Nanobody substitutions against the Tol-pal system protein YbgF from Mesorhizobium

The target is the Tol-pal system protein YbgF from Mesorhizobium, possibly one domain of it, and the binder is a nanobody.

Target sequence: MVAALPATDDPEELYRNSYQFILSGDYGTAEQGFRDHIARFPKDAKTADAHYWLGESLLGQQKYRDAAETFLAASKDYPKAKKAPDMLLKLGVSLVGLNQRDVACATFGEIGKRYPNVSGTLKERVKQERALAAC
Starting nanobody sequence: QVQLQESGGGLVQAGGSLRLSCAASGSLGIGSILGWYRQAPGKEREQVAGILNDLITYYADSVKGRFTISRDNDTVYLQMNSLKPEDTAVYYCAARVSEDPRSRESTIYWGQGTQVTVSS

The predicted pose of the binder on its target:
Amino acid sequence: MVAALPATDDPEELYRNSYQFILSGDYGTAEQGFRDHIARFPKDAKTADAHYWLGESLLGQQKYRDAAETFLAASKDYPKAKKAPDMLLKLGVSLVGLNQRDVACATFGEIGKRYPNVSGTLKERVKQERALAAC
Amino acid sequence: QVQLQESGGGLVQAGGSLRLSCAASGSLGIGSILGWYRQAPGKEREQVAGILNDLITYYADSVKGRFTISRDNDTVYLQMNSLKPEDTAVYYCAARVSEDPRSRESTIYWGQGTQVTVSS
């Protein structure tokens, strides 16, 4: 099915429209939109976030290898981004989906080392994911 | 198909250092996990260290602070410092590879092993 993303040259509009497909659970269309944003607007202020939502789109489609690779690359390329701790969390979730528990557990542990000041909400999400992975 | 070749093993006195290398040939995806295992005589093979890309590392408790894993492209290294006689084992390079974007399974490839002997 061809995605219903409106054509636009505005990076903010493309991002916002793609994000609406995340909210509706149309992860295929969201993936298409965020890939387009990244390719066309690599220097945009929201490009780090676009990489994150691309990963979420892939994860929502259970494309665990592609999601893991996306979150891994994003974590390396944008270590100071606001969503950088979330990228590591989702890398860990993707690795659990790949049945790679040992490295997933290490990934969850790395969040606290690299990002000691993350929100209490994120700390609780990390704890939950560690428990689900039996870390 | 992945092939792994270890090198750098040998005989060393306690307190000494060795650096193991493992060259991987074949297709490794960005999300492949490389690592080192070891097997002492009469013991089960145990994980020593692993690395995802060059970002996430992990170590067995018995080697923390003494061993360092690192990676340069498709070559993984294990720097072993403050070696003890208990570290005597055959060391195996391993690659855990997911072959299919949608696969929930991975294949573990093993090298042939390299002997490390630590004399007291």

Every structure and binding effect described here is computed, and none has been measured; residues are numbered sequentially along each chain as shown.

The first candidate is L52E/Y58K, two substitutions in CDR2 of the nanobody. In the parent sequence, here the starting design, L52 sits against target residues L72, L91, L95 and V103, a greasy patch between helices. Y58 lies at the edge of the interface, only lightly touching target D102 and A106. The pair is predicted to be strongly harmful, and the parent sequence stays as it is. The model no longer settles on a reliable placement, so no new contacts can be read. A likely reason is that E52 would bring a negative charge to a patch that offers only hydrophobic side chains, though the pair does not separate its effect from that of K58.

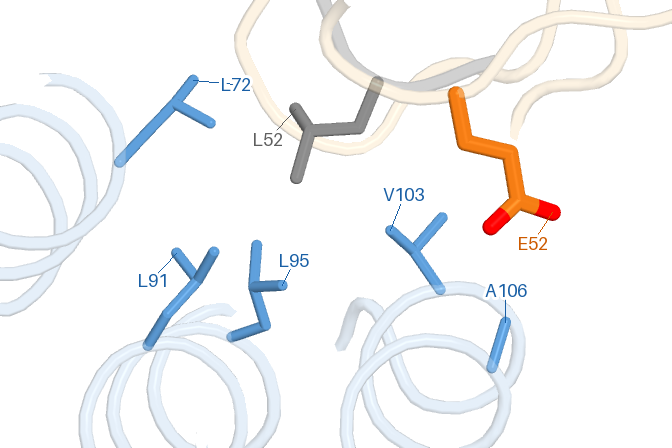
Close-up of L52E, with the old side chain in gray, the new one in orange and target residues L72, L91, L95, V103 and A106 in blue. Dashes in these pictures mark polar contacts in a single prediction; the discussion ignores those that don't recur across predictions.

The next candidate changes one CDR2 residue, L55F. L55 packs against target L72, K76 and R114, and its backbone hydrogen-bonds to R114. The substitution is predicted to bind much more tightly, and L55F is carried forward into the parent sequence. F55 keeps the backbone bond and the earlier packing while adding S75, L88 and L91 of the target. Elsewhere, I56 now packs on V103 and R96 hydrogen-bonds to Q100. The larger aromatic side chain probably helps by covering more of the mostly hydrophobic surface around L72, L88 and L91.

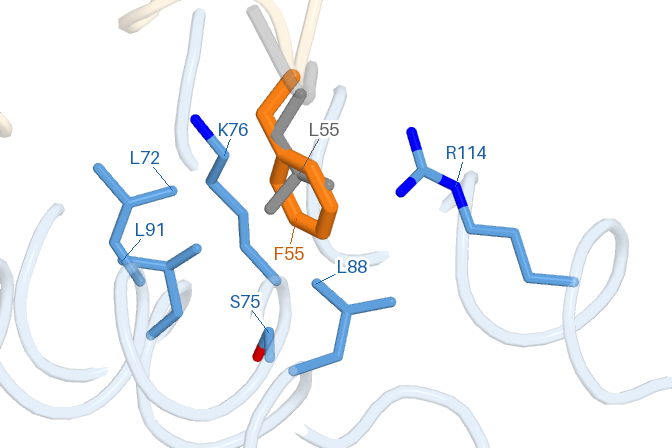
Close-up of L55F beside target residues L72, S75, K76, L88, L91 and R114.

L52G/I56Y again works within CDR2. L52 still rests on target L72, L91, L95 and V103, while I56 packs against V103, A106, T107 and E110. By the score this candidate is far inferior, and the parent sequence is kept. No trustworthy pose emerges, so the contacts of G52 and Y56 are unknown. Glycine has no side chain with which to fill the space L52 occupies, which probably contributes; how much of the loss belongs to Y56 cannot be told from the pair.

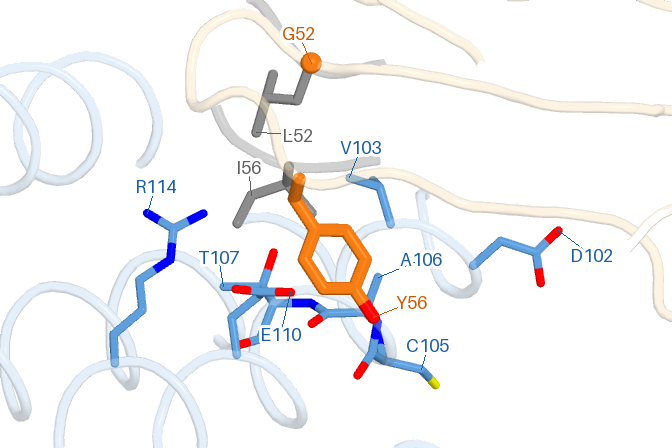
Close-up of I56Y and L52G, laid onto the earlier design's pose, with target residues D102, V103, C105, A106, T107, E110 and R114.

I56F tests the neighboring position alone. I56 touches the same target residues as before: V103, A106, T107 and E110. The predicted effect is strongly negative, and I56 stays in the parent sequence. Here too the predicted complex is too uncertain to yield contacts. Phenylalanine is as greasy as isoleucine but larger, so the likely problem is size: the space beside V103 and A106 seems to have little room for an aromatic ring.

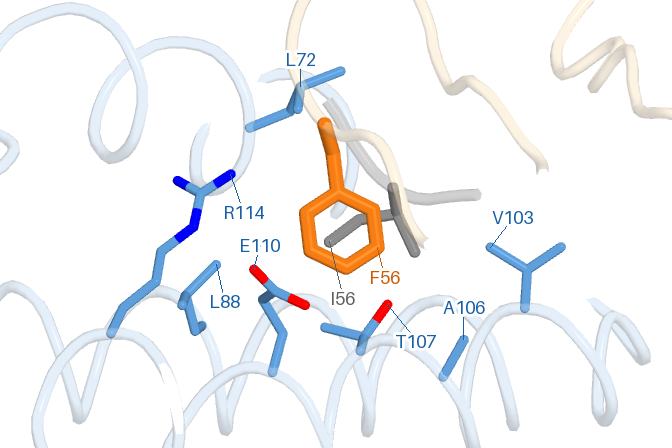
Close-up of I56F near target residues L72, V103, A106, T107, E110 and R114.

R102Y/S106P moves to CDR3. R102 packs on target K63, placing two positive charges near each other, while S106 makes only slight contact with target Q100. The candidate is superior by the score, a plain gain, and both substitutions join the parent sequence. Y102 packs on Q62 and K63, and P106 remains a marginal neighbor of L98 and Q100. Away from the changed residues, Q47 gains a hydrogen bond to target D102 and R96 a salt bridge with it. Relief of the repulsion between R102 and K63 is a plausible reason, but the share owed to S106P is not isolated.

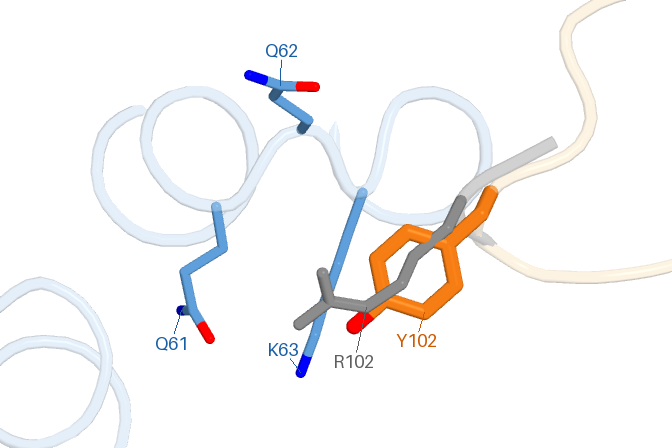
Close-up of R102Y with target residues Q61, Q62 and K63.

Y58G/R104S pairs a CDR2 substitution with one in CDR3. In the current parent sequence, Y58 hydrogen-bonds to target D102 and packs on D102, V103 and A106. R104 packs on target Y64. Together the changes are predicted to bind more weakly, so neither is kept. G58 merely grazes A106, and S104 has only slight contact with G97, L98 and N99. Both replacements are smaller and give up packing, which probably accounts for the loss, though the pair cannot divide it between them.

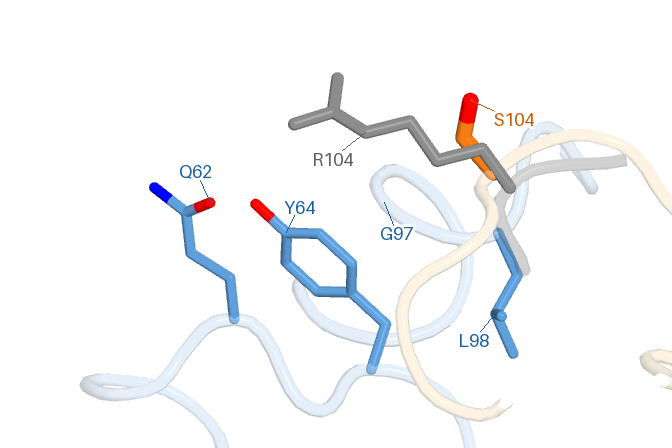
Close-up of R104S near target residues Q62, Y64, G97 and L98.

G31I/I56T joins a CDR1 substitution to another change at position 56. G31 lies close to target E69 and L72 without packing firmly on either; I56 fills its usual place among V103, A106, T107 and E110. This combination is predicted to be severely harmful, and the parent sequence is unchanged. The model gives no dependable binding arrangement to inspect. Threonine is smaller and more polar than isoleucine, a poor exchange beside V103 and A106, but the added bulk of I31 could equally be involved.

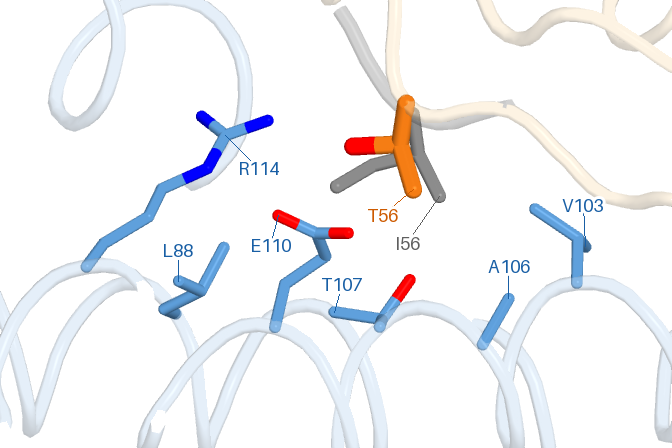
Close-up of I56T, laid onto the earlier design's pose, with target residues L88, V103, A106, T107, E110 and R114.

D100S concerns a CDR3 residue at the rim. D100 comes near target R65 but has little contact with it. The substitution is predicted to be harmless, with essentially no change, and it is not carried forward. S100 has the same slight contact with R65. Although aspartate and arginine carry opposite charges, no salt bridge is predicted between them in the parent sequence, so removing the charge probably costs little.

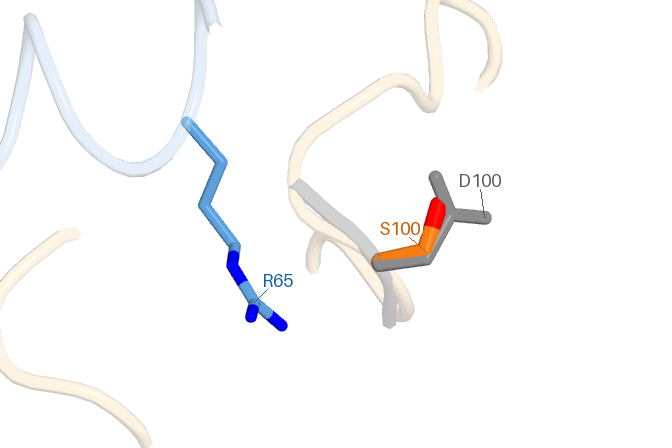
Close-up of D100S beside target residue R65.

L52W returns to the CDR2 leucine, this time alone. L52 packs on target L72, L91, L95 and V103. The predicted loss is large, and leucine remains. W52 still packs on every one of those residues, but the nanobody shifts on the target. I30 no longer packs on E69, I33 loses Q100, and Q47 loses its hydrogen bond to D102. Tryptophan suits a hydrophobic patch in polarity, so its greater bulk is the likelier trouble, apparently accommodated only by moving the rest of the binder.

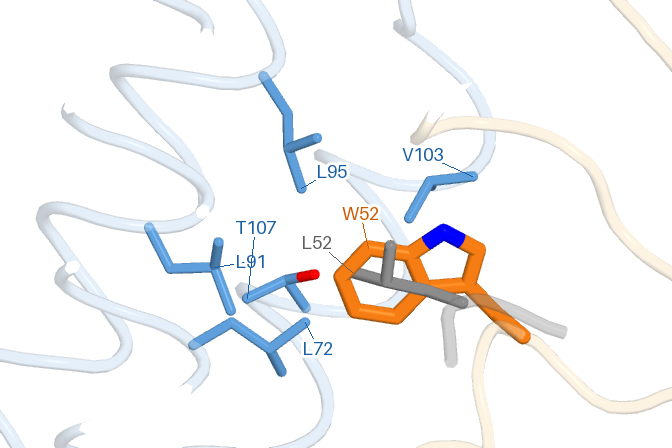
Close-up of L52W with target residues L72, L91, L95, V103 and T107.

D100G takes the CDR3 rim position down to glycine. The aspartate still has no more than a light touch on target R65. The score barely distinguishes this candidate from the parent sequence, which is kept. G100 is equally peripheral. Nearby, P101 loses backbone hydrogen bonds with target Y64 and R65, and Y102 no longer packs on Q62. Those losses would suggest weaker binding, so the contacts do not explain why the predicted effect is neutral.

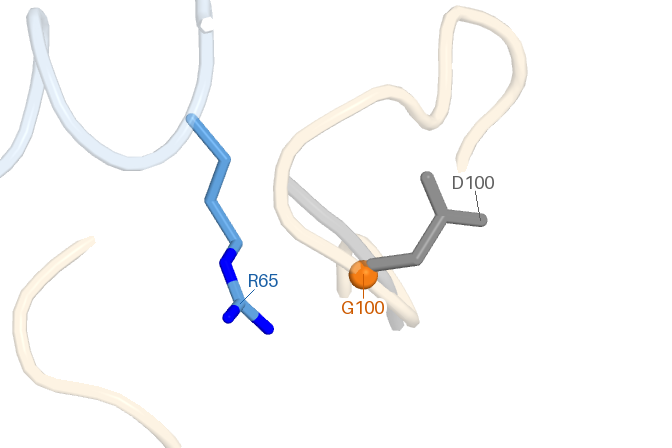
Close-up of D100G beside target residue R65.

I56W/P106N combines a CDR2 change with one in CDR3. I56 is packed on target V103, A106, T107 and E110, whereas P106 only skims L98 and Q100. The predicted effect is strongly negative, and neither substitution is retained. With no reliable pose, the new contacts cannot be described. Tryptophan is much larger than isoleucine and may be too big for this site, though N106 changes at the same time and its part is unresolved.

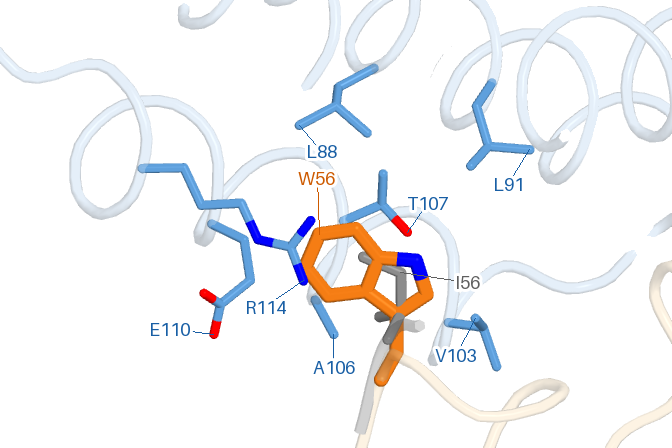
Close-up of I56W near target residues L88, L91, V103, A106, T107, E110 and R114.

S103F places an aromatic residue in CDR3. S103 is close to target L98 but makes little of the contact. This candidate is inferior by the score, a plain loss, and serine stays. F103 has no better hold on L98 than serine had. The contacts do not show why binding should weaken; one can say only that the added hydrophobic bulk finds no partner on the target.

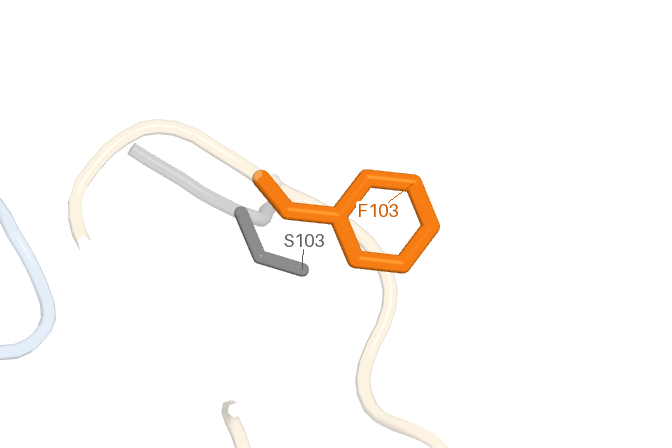
Close-up of S103F, where no target residue is close enough to be drawn.

Y58G now appears without a companion. Y58 hydrogen-bonds to target D102 and packs on D102, V103 and A106. On its own the substitution is predicted to be harmful, and tyrosine remains in the parent sequence. G58 keeps only a faint contact with A106, and F55 no longer packs on L91. Loss of a side chain that offers both an aromatic ring and a polar group is the probable reason.

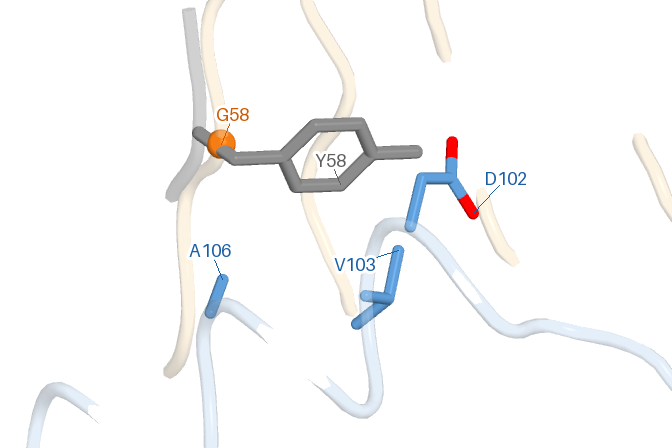
Close-up of Y58G with target residues D102, V103 and A106.

S98F/E105T makes two substitutions in CDR3. S98 packs on target R65, and E105 lies near N99 with little contact. The pair is predicted to bind more tightly, and both changes enter the parent sequence. F98 packs on R65, L98 and Q100, and its backbone hydrogen-bonds to R65; T105 has no steady contact with the target. R104 also gains packing on G97 and L98 and a hydrogen bond to N99. Against this, P101 loses its backbone bonds with Y64 and R65, and Y102 its packing on Q62. The broader reach of F98 probably outweighs those losses, but the effect of E105T is not separated.

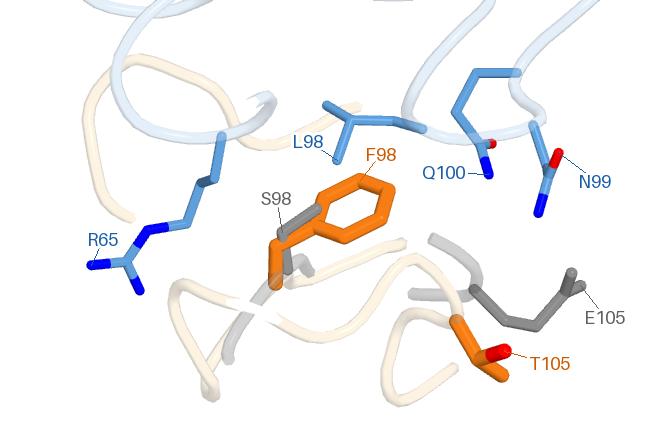
Close-up of S98F and E105T beside target residues R65, L98, N99 and Q100.

I56T/R96L changes one residue in CDR2 and one in CDR3. I56 packs on target V103, A106, T107 and E110, while R96 hydrogen-bonds to Q100 and forms a salt bridge with D102. The candidate is predicted to bind far more weakly, leaving the parent sequence intact. T56 retains packing on A106 and T107 only, and L96 just brushes Q100. I30 gains A73, but Q47 loses its bond to D102, D54 its salt bridge with K76, and F55 its packing on L72. Leucine cannot replace the charge of R96 opposite D102, a likely part of the loss alongside the weaker packing of T56.

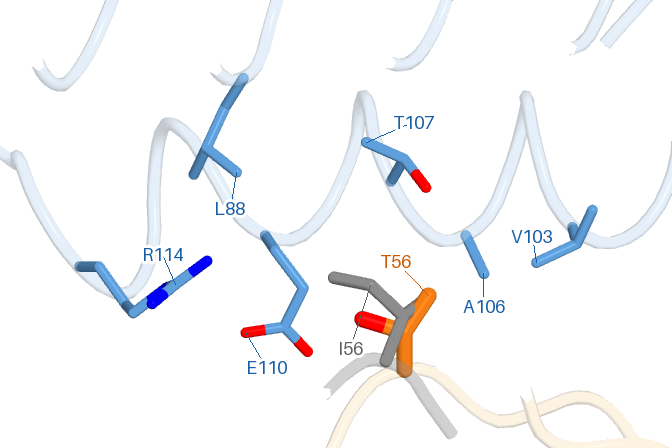
Close-up of I56T near target residues L88, V103, A106, T107, E110 and R114.

E99Y alters a CDR3 residue whose backbone hydrogen-bonds to target R65. The substitution is predicted to be harmful, a plain loss, and E99 is kept. Y99 is left with slight contact to R65, without the backbone bond, and P101 stops packing on R65. The bulkier side chain may disturb how this stretch of the loop meets the target.

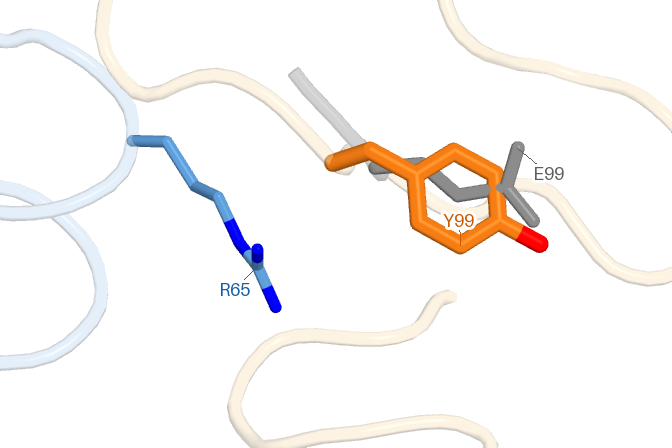
Close-up of E99Y beside target residue R65.

The best design overall is therefore the parent sequence reached with S98F/E105T, which also carries L55F and R102Y/S106P. It is predicted to bind much more tightly than the starting nanobody.

Final nanobody sequence: QVQLQESGGGLVQAGGSLRLSCAASGSLGIGSILGWYRQAPGKEREQVAGILNDFITYYADSVKGRFTISRDNDTVYLQMNSLKPEDTAVYYCAARVFEDPYSRTPTIYWGQGTQVTVSS

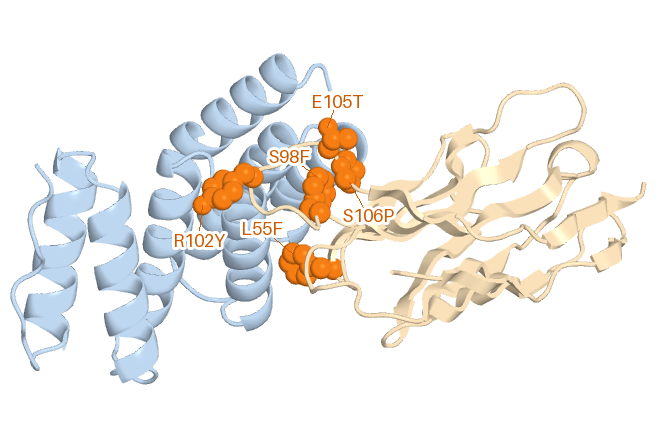
The whole final complex, with the target in pale blue, the binder in pale orange and the side chains that differ from the start shown as orange spheres.

For this target, the predictions favor a nanobody whose CDR2 supplies a closely fitted hydrophobic center. Position 52 faces target L72, L91, L95 and V103 and favors leucine: tryptophan alone is predicted to be much worse, and glutamate and glycine fare badly in pairs. Position 56, against V103, A106, T107 and E110, favors isoleucine. Phenylalanine alone is strongly disfavored there, and tyrosine, tryptophan and threonine all appear in poorly scoring pairs. Position 55 is different, since a larger aromatic residue gains contact with L88 and L91.

Around that center, polar and charged partners matter. Tyrosine is favored at 58, beside D102, and the arginine at 96 is worth keeping for its predicted bonds to D102 and Q100, although its loss was tested only together with I56T. N53 and D54 both engage K76 in the final model, but neither was varied.

In CDR3, an aromatic residue at 98 appears useful across R65, L98 and Q100, and tyrosine at 102 avoids placing positive charge beside K63; both come from paired changes, so the credit remains shared. E99 is better kept than replaced by tyrosine, while position 100 tolerates serine or glycine. The predictions advise against adding bulk at 103, where it finds no partner, and against enlarging or shrinking the side chains at 52 and 56.